The binder covers a patch of a NIL domain-containing protein from Cyanophyceae where the edge of a β-sheet meets a helix and a short acidic loop. Much of this surface is nonpolar. The binder, a 63-residue minibinder, starts with its first strand paired along the sheet edge and its first helix lying across the neighboring side chains.

Target sequence: MAISSQAENRPTKTRIKIRIPKQLHEEPVISHLISQHGVTVNIAAALLSSNGRDDGWFDLEIRGTSEQIQNALIYLNELDLEVWNQSSSEQDGW

Starting binder sequence: SNPQTITFLAASEKKIKAILKFIAKQLDLSKKEYKKLYKEALKQFEEEKGGGDEVQITLVLPQ

Here is the predicted structure of the unmutated complex.
Amino acid sequence: MAISSQAENRPTKTRIKIRIPKQLHEEPVISHLISQHGVTVNIAAALLSSNGRDDGWFDLEIRGTSEQIQNALIYLNELDLEVWNQSSSEQDGW
Amino acid sequence: SNPQTITFLAASEKKIKAILKFIAKQLDLSKKEYKKLYKEALKQFEEEKGGGDEVQITLVLPQ
């Protein structure tokens, strides 16, 4: 009986902001999140720096099981990009 | 169901192109997918532009 696996399959979501430095603009980071970890991603906002640095950032909503999301966040941290977790419910301004 | 969406602000066609190229790389979109989204983004921009303000553009990715 796979009771524990059913609890780990409960859908959940998190909201994060990531900054993608110029050297990673050719890396399909969001595509890898989806394909490698089985999460669904909505881009709630996207910006490119107008200062000529060409840094970009995303405001992402990531949905999946708790395990899928944790593995996705580990992947992002391994890429040495900036990540801000905004899973608290009271984020305005974005 | 949960269609994937993209939302951003732009005040010019040049900015739309730059942002969508960035998004297309991150999502590994094909050239055909990129062009479809760009065409829709320009349509929304032209319908809402006036006075130099940024336009909010919302696109739905095909599944």

All structures and effects on binding described here come from computation, not from laboratory measurement. Every substitution is in the binder, and each mutant is compared with the parent sequence, meaning the best design up to that point.

In the binder's helix, Ile19 touches target Leu48, Phe22 lies against target Ile20, His25, Leu48, Gly56 and Phe58, and Leu27 meets target Ile30 and Ile43. What does Ile19→Ala/Phe22→Val/Leu27→Ile do?

The mutant ranks far lower and is dropped. It cannot be placed reliably on the target. Shrinking two nonpolar side chains probably hollows out the interface, though no single substitution can be blamed.

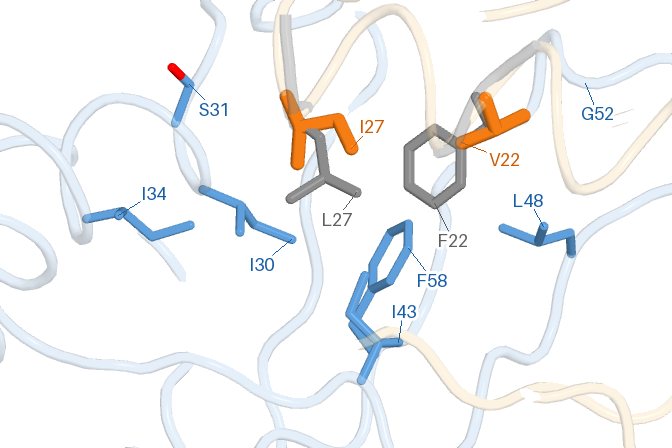
Phe22→Val/Leu27→Ile near target Ile30, Ile43, Leu48 and Phe58, with old side chains gray, new ones orange and target residues blue. Here and below, any dashes link polar atoms that lie close in one sampled model; the text goes by what most predictions agree on, which may be fewer bonds.

Gln4, early in the binder's strand, rests on target Val41. How does Gln4→Val fare?

It ranks higher and becomes the parent sequence. Val4 only grazes target Ile34, Val41 and Asn42, so added packing hardly explains the gain. Valine's preference for β-structure may steady the strand.

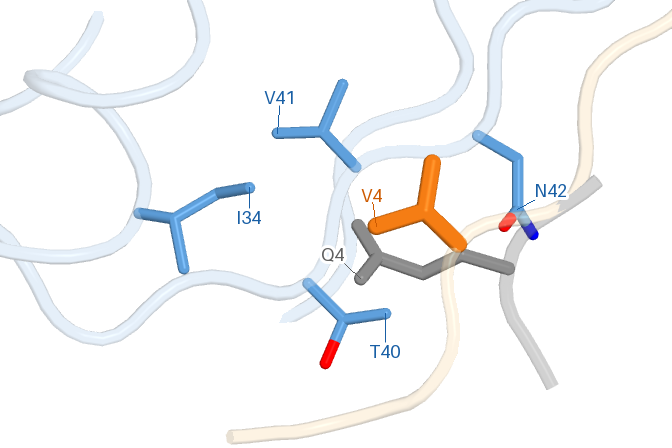
Gln4→Val beside target Ile34, Thr40, Val41 and Asn42.

The binder's last residue, Gln63, has no lasting contact with the target. Does Gln63→Asn matter?

It is predicted to diminish binding greatly, so glutamine stays. Asn63 also stays clear of the target, while binder Leu27 gains contact with target Ile43. These contacts do not explain the loss.

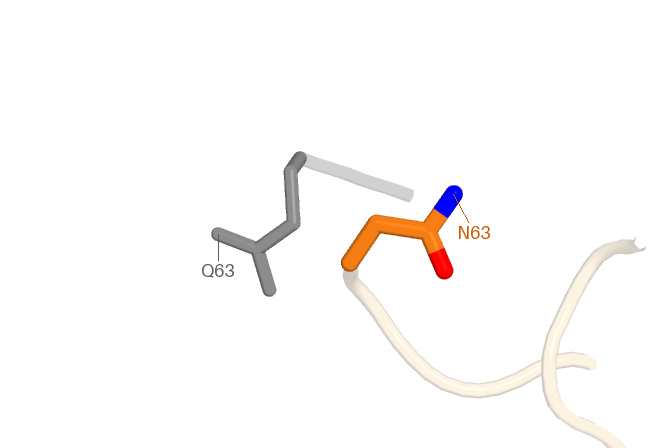
Gln63→Asn, with no target residue near enough to be drawn.

Phe8 in the binder's strand leans on target Ala46. What follows from Phe8→Leu?

The substitution is predicted to be strongly deleterious and is discarded. No dependable binding arrangement emerges. Leucine is also nonpolar, so the size or flat shape of the ring may be what counts.

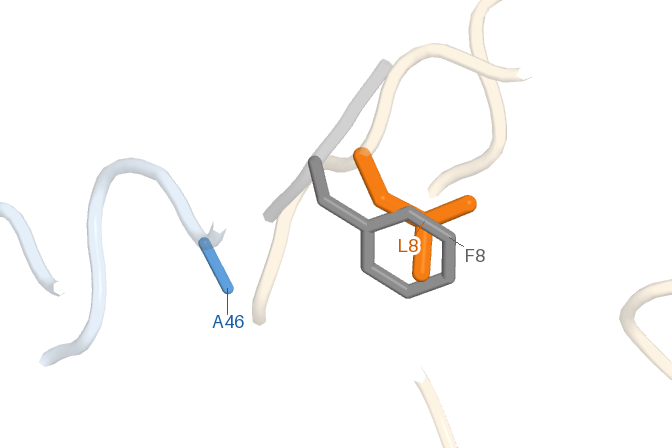
Phe8→Leu next to target Ala46.

On the same strand, Ile6 contacts target Ile43. What is the effect of Ile6→Phe?

This mutant ranks far below the parent sequence, which stands. Its position on the target is uncertain. An aromatic ring may fit poorly in a space suited to compact, β-branched isoleucine.

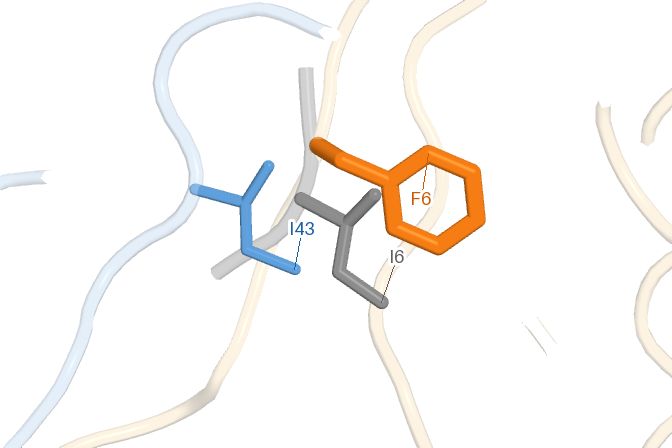
Ile6→Phe next to target Ile43.

Gln26, late in the binder's helix, hydrogen-bonds to the backbone of target His25, Glu27 and Val29 and touches target Ile30 and Phe58. Its own backbone bonds to that of target Ile30 and Ser31. Where does Gln26→Leu rank?

About level: it is predicted to be neutral and is not adopted. Leucine loses the side-chain hydrogen bonds, keeps the backbone ones and adds packing against target Ile20 and Val29. Neighboring contacts shift, with binder Asp28 leaving target Pro28. The nonpolar gains plausibly offset the losses.

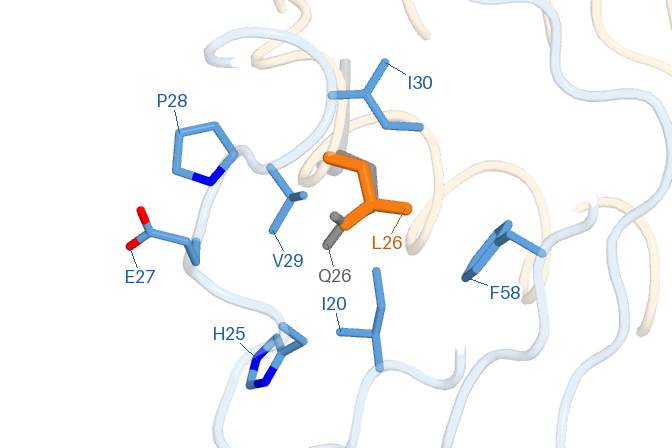
Gln26→Leu among target Ile20, His25, Glu27, Val29, Ile30 and Phe58.

Binder Thr7 pairs with the backbone of target Ile43 and touches target Ala44, Phe8 meets target Ala46, and Lys15 in the helix hydrogen-bonds to the backbone of target Leu48. What comes of Thr7→Ser/Phe8→Met/Lys15→Ile?

Together they are predicted to diminish binding sharply, and none is kept. The modelled complex is unreliable. Losing the Phe8 ring was costly before and may be again, but serine also favors strands less than threonine, and isoleucine cannot make lysine's side-chain hydrogen bond.

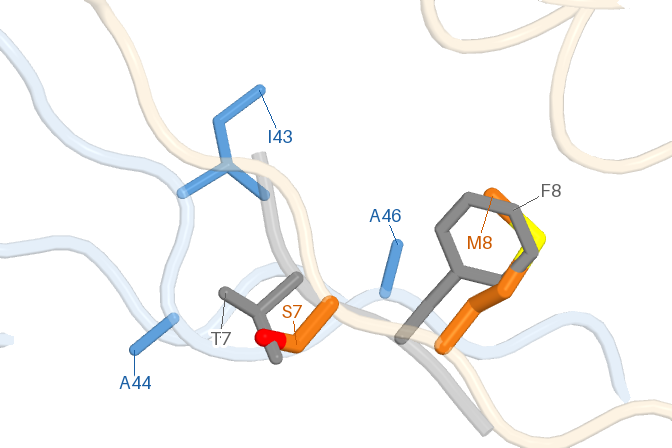
Thr7→Ser/Phe8→Met along target Ile43, Ala44 and Ala46.

What if binder Ile6, lying against target Ile43, takes on a charge through Ile6→Arg?

The mutant ranks far lower, so isoleucine remains. No convincing bound position is found. A long, charged side chain is probably a poor partner for the target's nonpolar isoleucine.

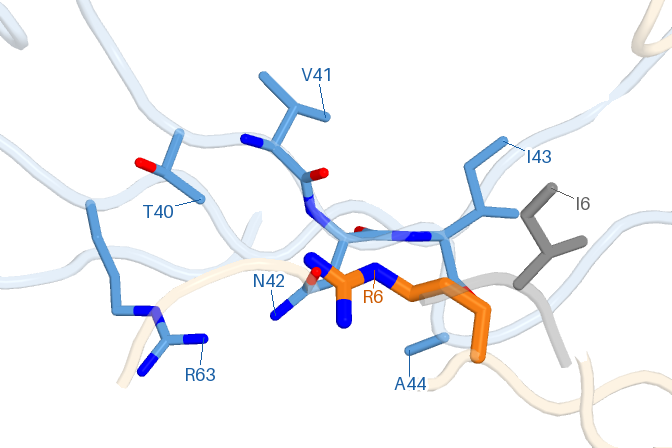
Ile6→Arg, with the mutant laid onto the parent's pose, near target Val41, Asn42, Ile43 and Ala44.

In the binder's helix, Lys25 forms a salt bridge with target Glu26, and Leu27 touches target Ile30. How does Lys25→Gly/Leu27→Phe compare?

The pair is predicted to be highly deleterious and is set aside. The binder's placement becomes doubtful. Glycine removes the charge and tends to loosen helices, while phenylalanine may crowd the target, and either could be responsible.

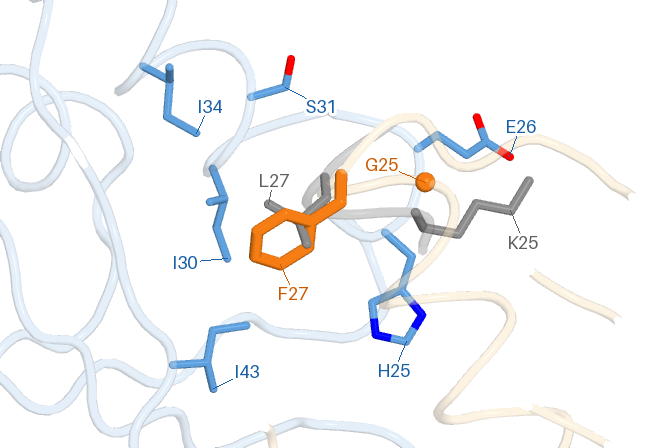
Lys25→Gly/Leu27→Phe near target His25, Glu26, Ile30 and Ile43.

Binder Gln26 still reaches the backbone of target His25, Glu27 and Val29 with its side chain. What happens with Gln26→Ala?

It is predicted to boost binding, and Ala26 joins Val4 in the parent sequence. Alanine retains the backbone bonds to target Ile30 and Ser31 and the packing against target Ile30 and Phe58. The glutamine's side-chain bonds thus appear dispensable, and a small, helix-favoring residue may let the two backbones meet more comfortably.

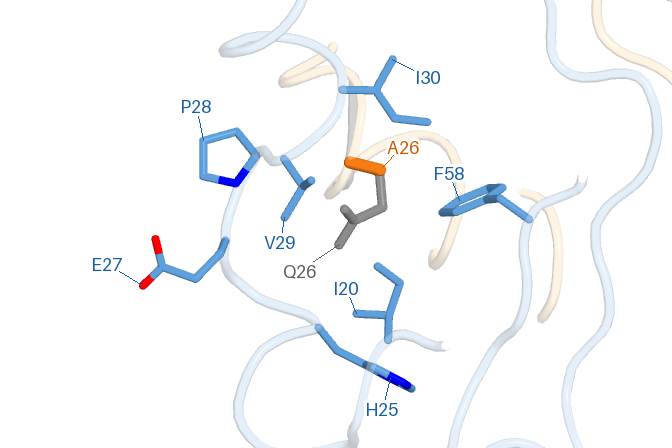
Gln26→Ala among target His25, Glu27, Val29, Ile30 and Phe58.

Val4 in the binder's strand lightly brushes target Val41 and Asn42. What does the larger side chain of Val4→Phe bring?

A much lower rank, so valine is retained. The ring makes only the same faint contacts, and binder Lys15 loses its hydrogen bond to target Leu48. The bulk seems to buy no packing and may nudge the binder out of position.

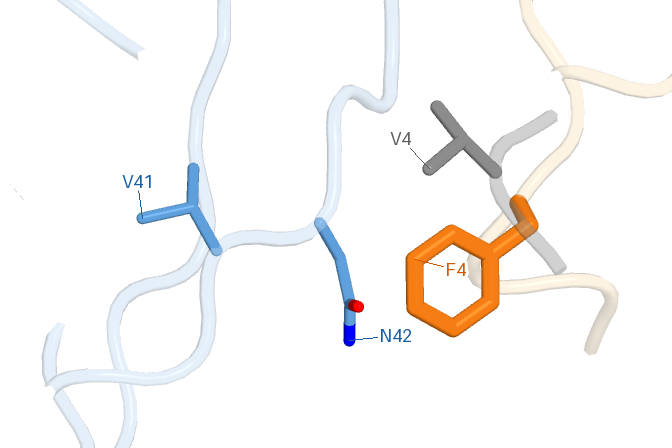
Val4→Phe, with the old binder laid onto the new pose, beside target Val41 and Asn42.

Binder Lys25 lies against target Glu26 and pairs with its charge. How does Lys25→Tyr perform?

Tyrosine is predicted to diminish binding severely and is not kept. The mutant has no well-defined place on the target. Since this substitution comes alone, it suggests that the salt bridge matters.

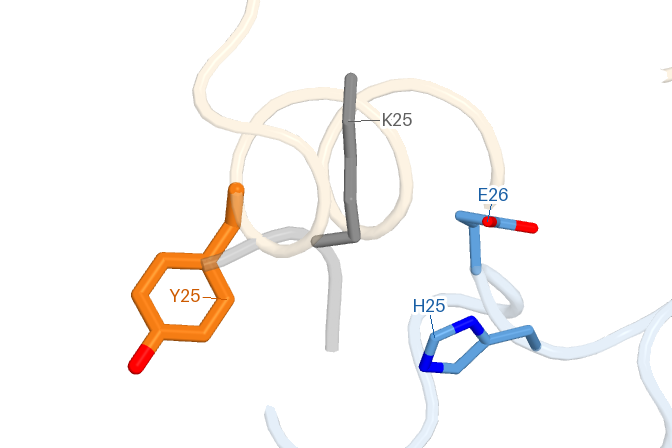
Lys25→Tyr facing target His25 and Glu26.

Binder Thr7 pairs with the backbone of target Ile43, Ile19 touches target Leu48, and Ser30, in a binder loop, makes no regular contact. What is the result of Thr7→Asn/Ile19→Leu/Ser30→Lys?

The mutant ranks higher, and all three substitutions carry forward. Asn7 keeps the pairing, adds a side-chain hydrogen bond to the backbone of target Ile43 and touches target Ala44. Leu19 spreads over target Ala46, Leu47 and Leu48, Lys30 stays free, and binder Asn2 gains a hydrogen bond to target Thr40. Asn7 and Leu19 are plausible contributors, but their effects are not separated.

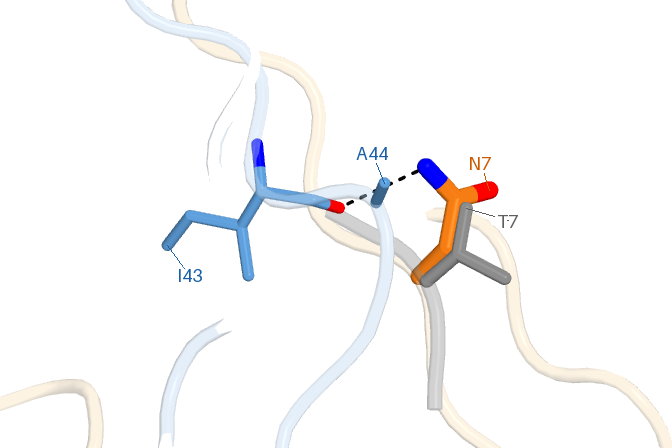
Thr7→Asn beside target Ile43 and Ala44.

Binder Thr5 hydrogen-bonds to target Asn42 and pairs with target Ile43, which binder Ile6 now only skims. Asp28, in a binder loop, rests on target Pro28. Where does Thr5→Tyr/Ile6→Tyr/Asp28→Val land?

It ranks far lower and is abandoned. No trustworthy complex is predicted. A ring at position 6 was already unfavorable alone, which may account for this, although the other substitutions could add to it.

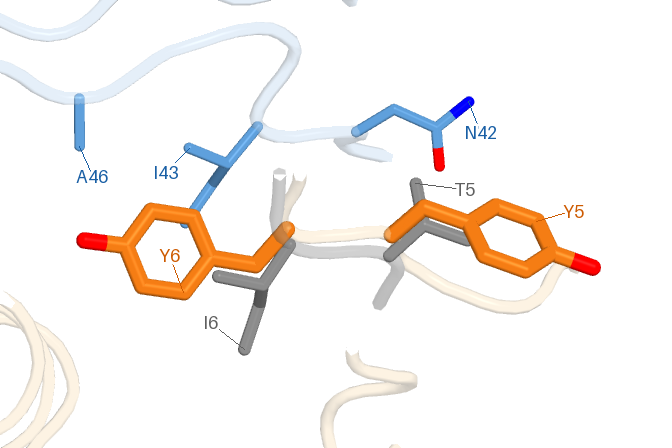
Thr5→Tyr/Ile6→Tyr, with the mutant laid onto the parent's pose, near target Asn42, Ile43 and Ala46.

Binder Asn7 bonds to target Ile43 through both backbone and side chain, while Ala26 now bonds to the backbone of target Val29, Ile30 and Ser31. What does Asn7→Thr/Ala26→Leu change?

The combination is predicted to be deleterious, leaving the parent sequence as it is. Thr7 lacks the side-chain bond, and Leu26 gains packing against target Ile20 and Val29 but loses the backbone bond to Val29. Leucine earlier only matched glutamine whereas alanine beat it, so position 26 probably bears some of the cost.

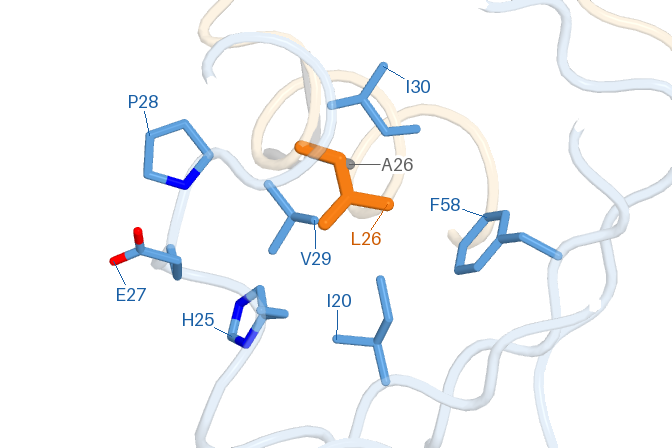
Ala26→Leu among target Ile20, Val29, Ile30 and Phe58.

Binder Ile6 has only glancing contact with target Ile43. What about exchanging it for its isomer, Ile6→Leu?

The mutant ranks much lower, and Ile6 stays. Leucine actually makes fuller contact with target Ile43, so the contacts do not explain the drop. Phenylalanine, arginine, tyrosine and leucine all lack isoleucine's β-branching, which may support the strand or the binder's own core.

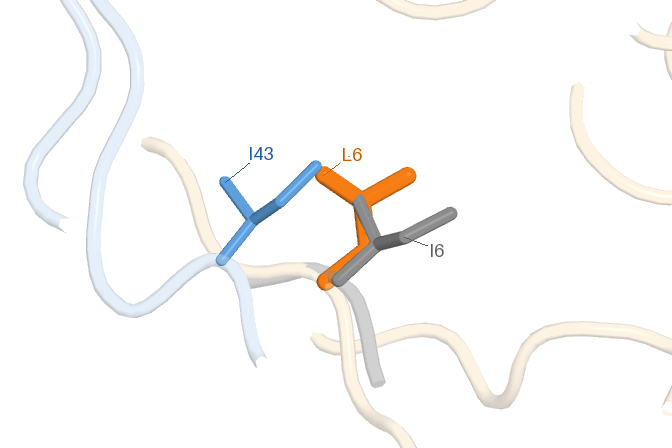
Ile6→Leu against target Ile43.

Binder Thr5 touches and hydrogen-bonds to target Asn42 and pairs with target Ile43, whereas Asp53, in a binder loop, has no persistent target contact. How does Thr5→Pro/Asp53→Glu turn out?

The pair is predicted to be beneficial and enters the parent sequence. Pro5 gives up the hydrogen bond to target Asn42 but still touches it, and keeps the backbone bond to target Ile43. Binder Val4 now packs against that isoleucine too, while Glu53 remains unengaged. Proline often disrupts strands, but its carbonyl can still accept a hydrogen bond, and its rigidity may help near the strand's start. A contribution from Glu53 cannot be excluded.

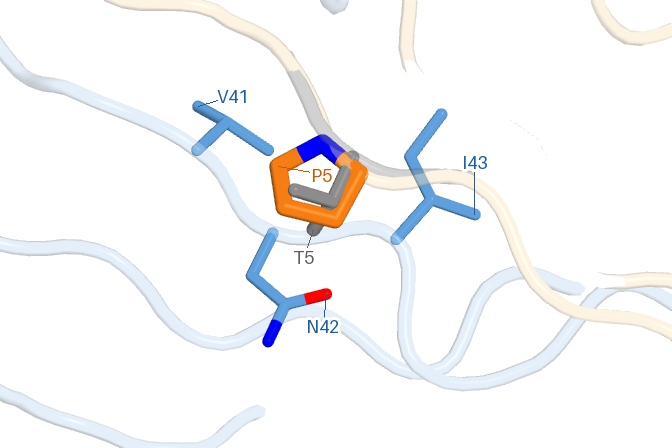
Thr5→Pro beside target Val41, Asn42 and Ile43.

Ala18 in the binder's helix just reaches target Leu48, and Lys49, in a binder loop, has no stable target partner. What is predicted for Ala18→Lys/Lys49→Tyr?

The pair is predicted to be neutral and is not taken up. Lys18 has the same marginal contact and Tyr49 gains none, suggesting that both lie outside the working interface.

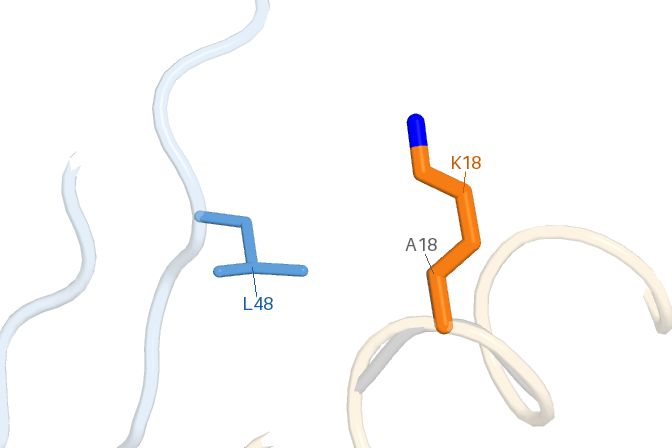
Ala18→Lys near target Leu48.

Pro3, just ahead of the binder's strand, grazes target Val41, and binder Lys25 lies against target His25 while forming its salt bridge with target Glu26. How does Pro3→Ser/Lys25→Ile rank?

It ranks far lower, and neither substitution is kept. Ile25 still touches target Glu26 but cannot pair with its charge, and Ser3 has no regular contact. The strand's contacts also shift, with binder Val4 moving from target Ile43 to Asn42. Loss of the salt bridge fits the other Lys25 mutants, though removing Pro3 may hurt as well.

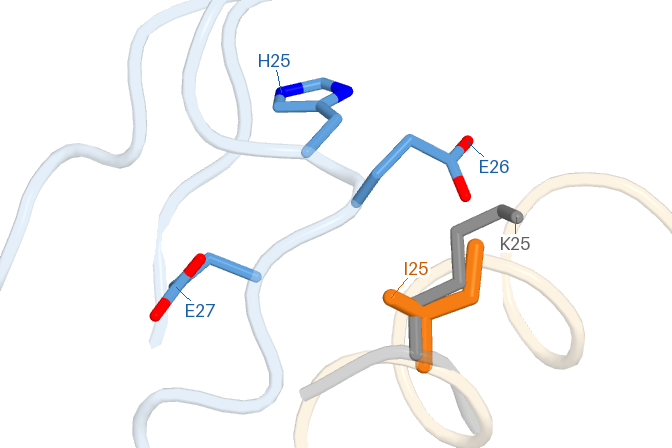
Lys25→Ile facing target His25, Glu26 and Glu27.

The best design overall carries Gln4→Val/Thr5→Pro/Thr7→Asn/Ile19→Leu/Gln26→Ala/Ser30→Lys/Asp53→Glu. It ranks far higher than the starting binder, and its interface is predicted with confidence.

Final binder sequence: SNPVPINFLAASEKKIKALLKFIAKALDLKKKEYKKLYKEALKQFEEEKGGGEEVQITLVLPQ

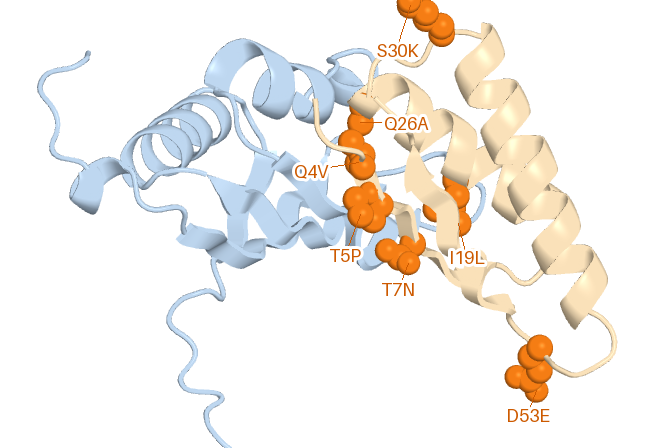
The final complex, with the target pale blue, the binder pale orange and side chains that differ from the start as orange spheres.

The predictions favor a binder that pairs a strand with the backbone of target Ile43 and Ala46. That strand does best with compact valine at position 4, isoleucine at 6 and phenylalanine at 8. Pro5 and Asn7 supply the hydrogen bonds, though each arrived alongside other substitutions.

On the helix, the favored design covers the target's nonpolar patch around Ile30, Ala46, Leu48 and Phe58 with sizeable hydrophobic side chains: binder Leu19, Phe22, Ile23 and Leu27. It keeps a positive lysine at 25 opposite target Glu26, and a small alanine at 26, where its backbone meets target Val29, Ile30 and Ser31.

The predictions argue against aromatic rings at binder positions 4 and 6, losing the ring at 8 or the charge at 25, and trimming the helix's nonpolar face. Even conservative exchanges such as Ile6→Leu and Gln63→Asn can be costly, and extra contact alone is no assurance of a higher rank.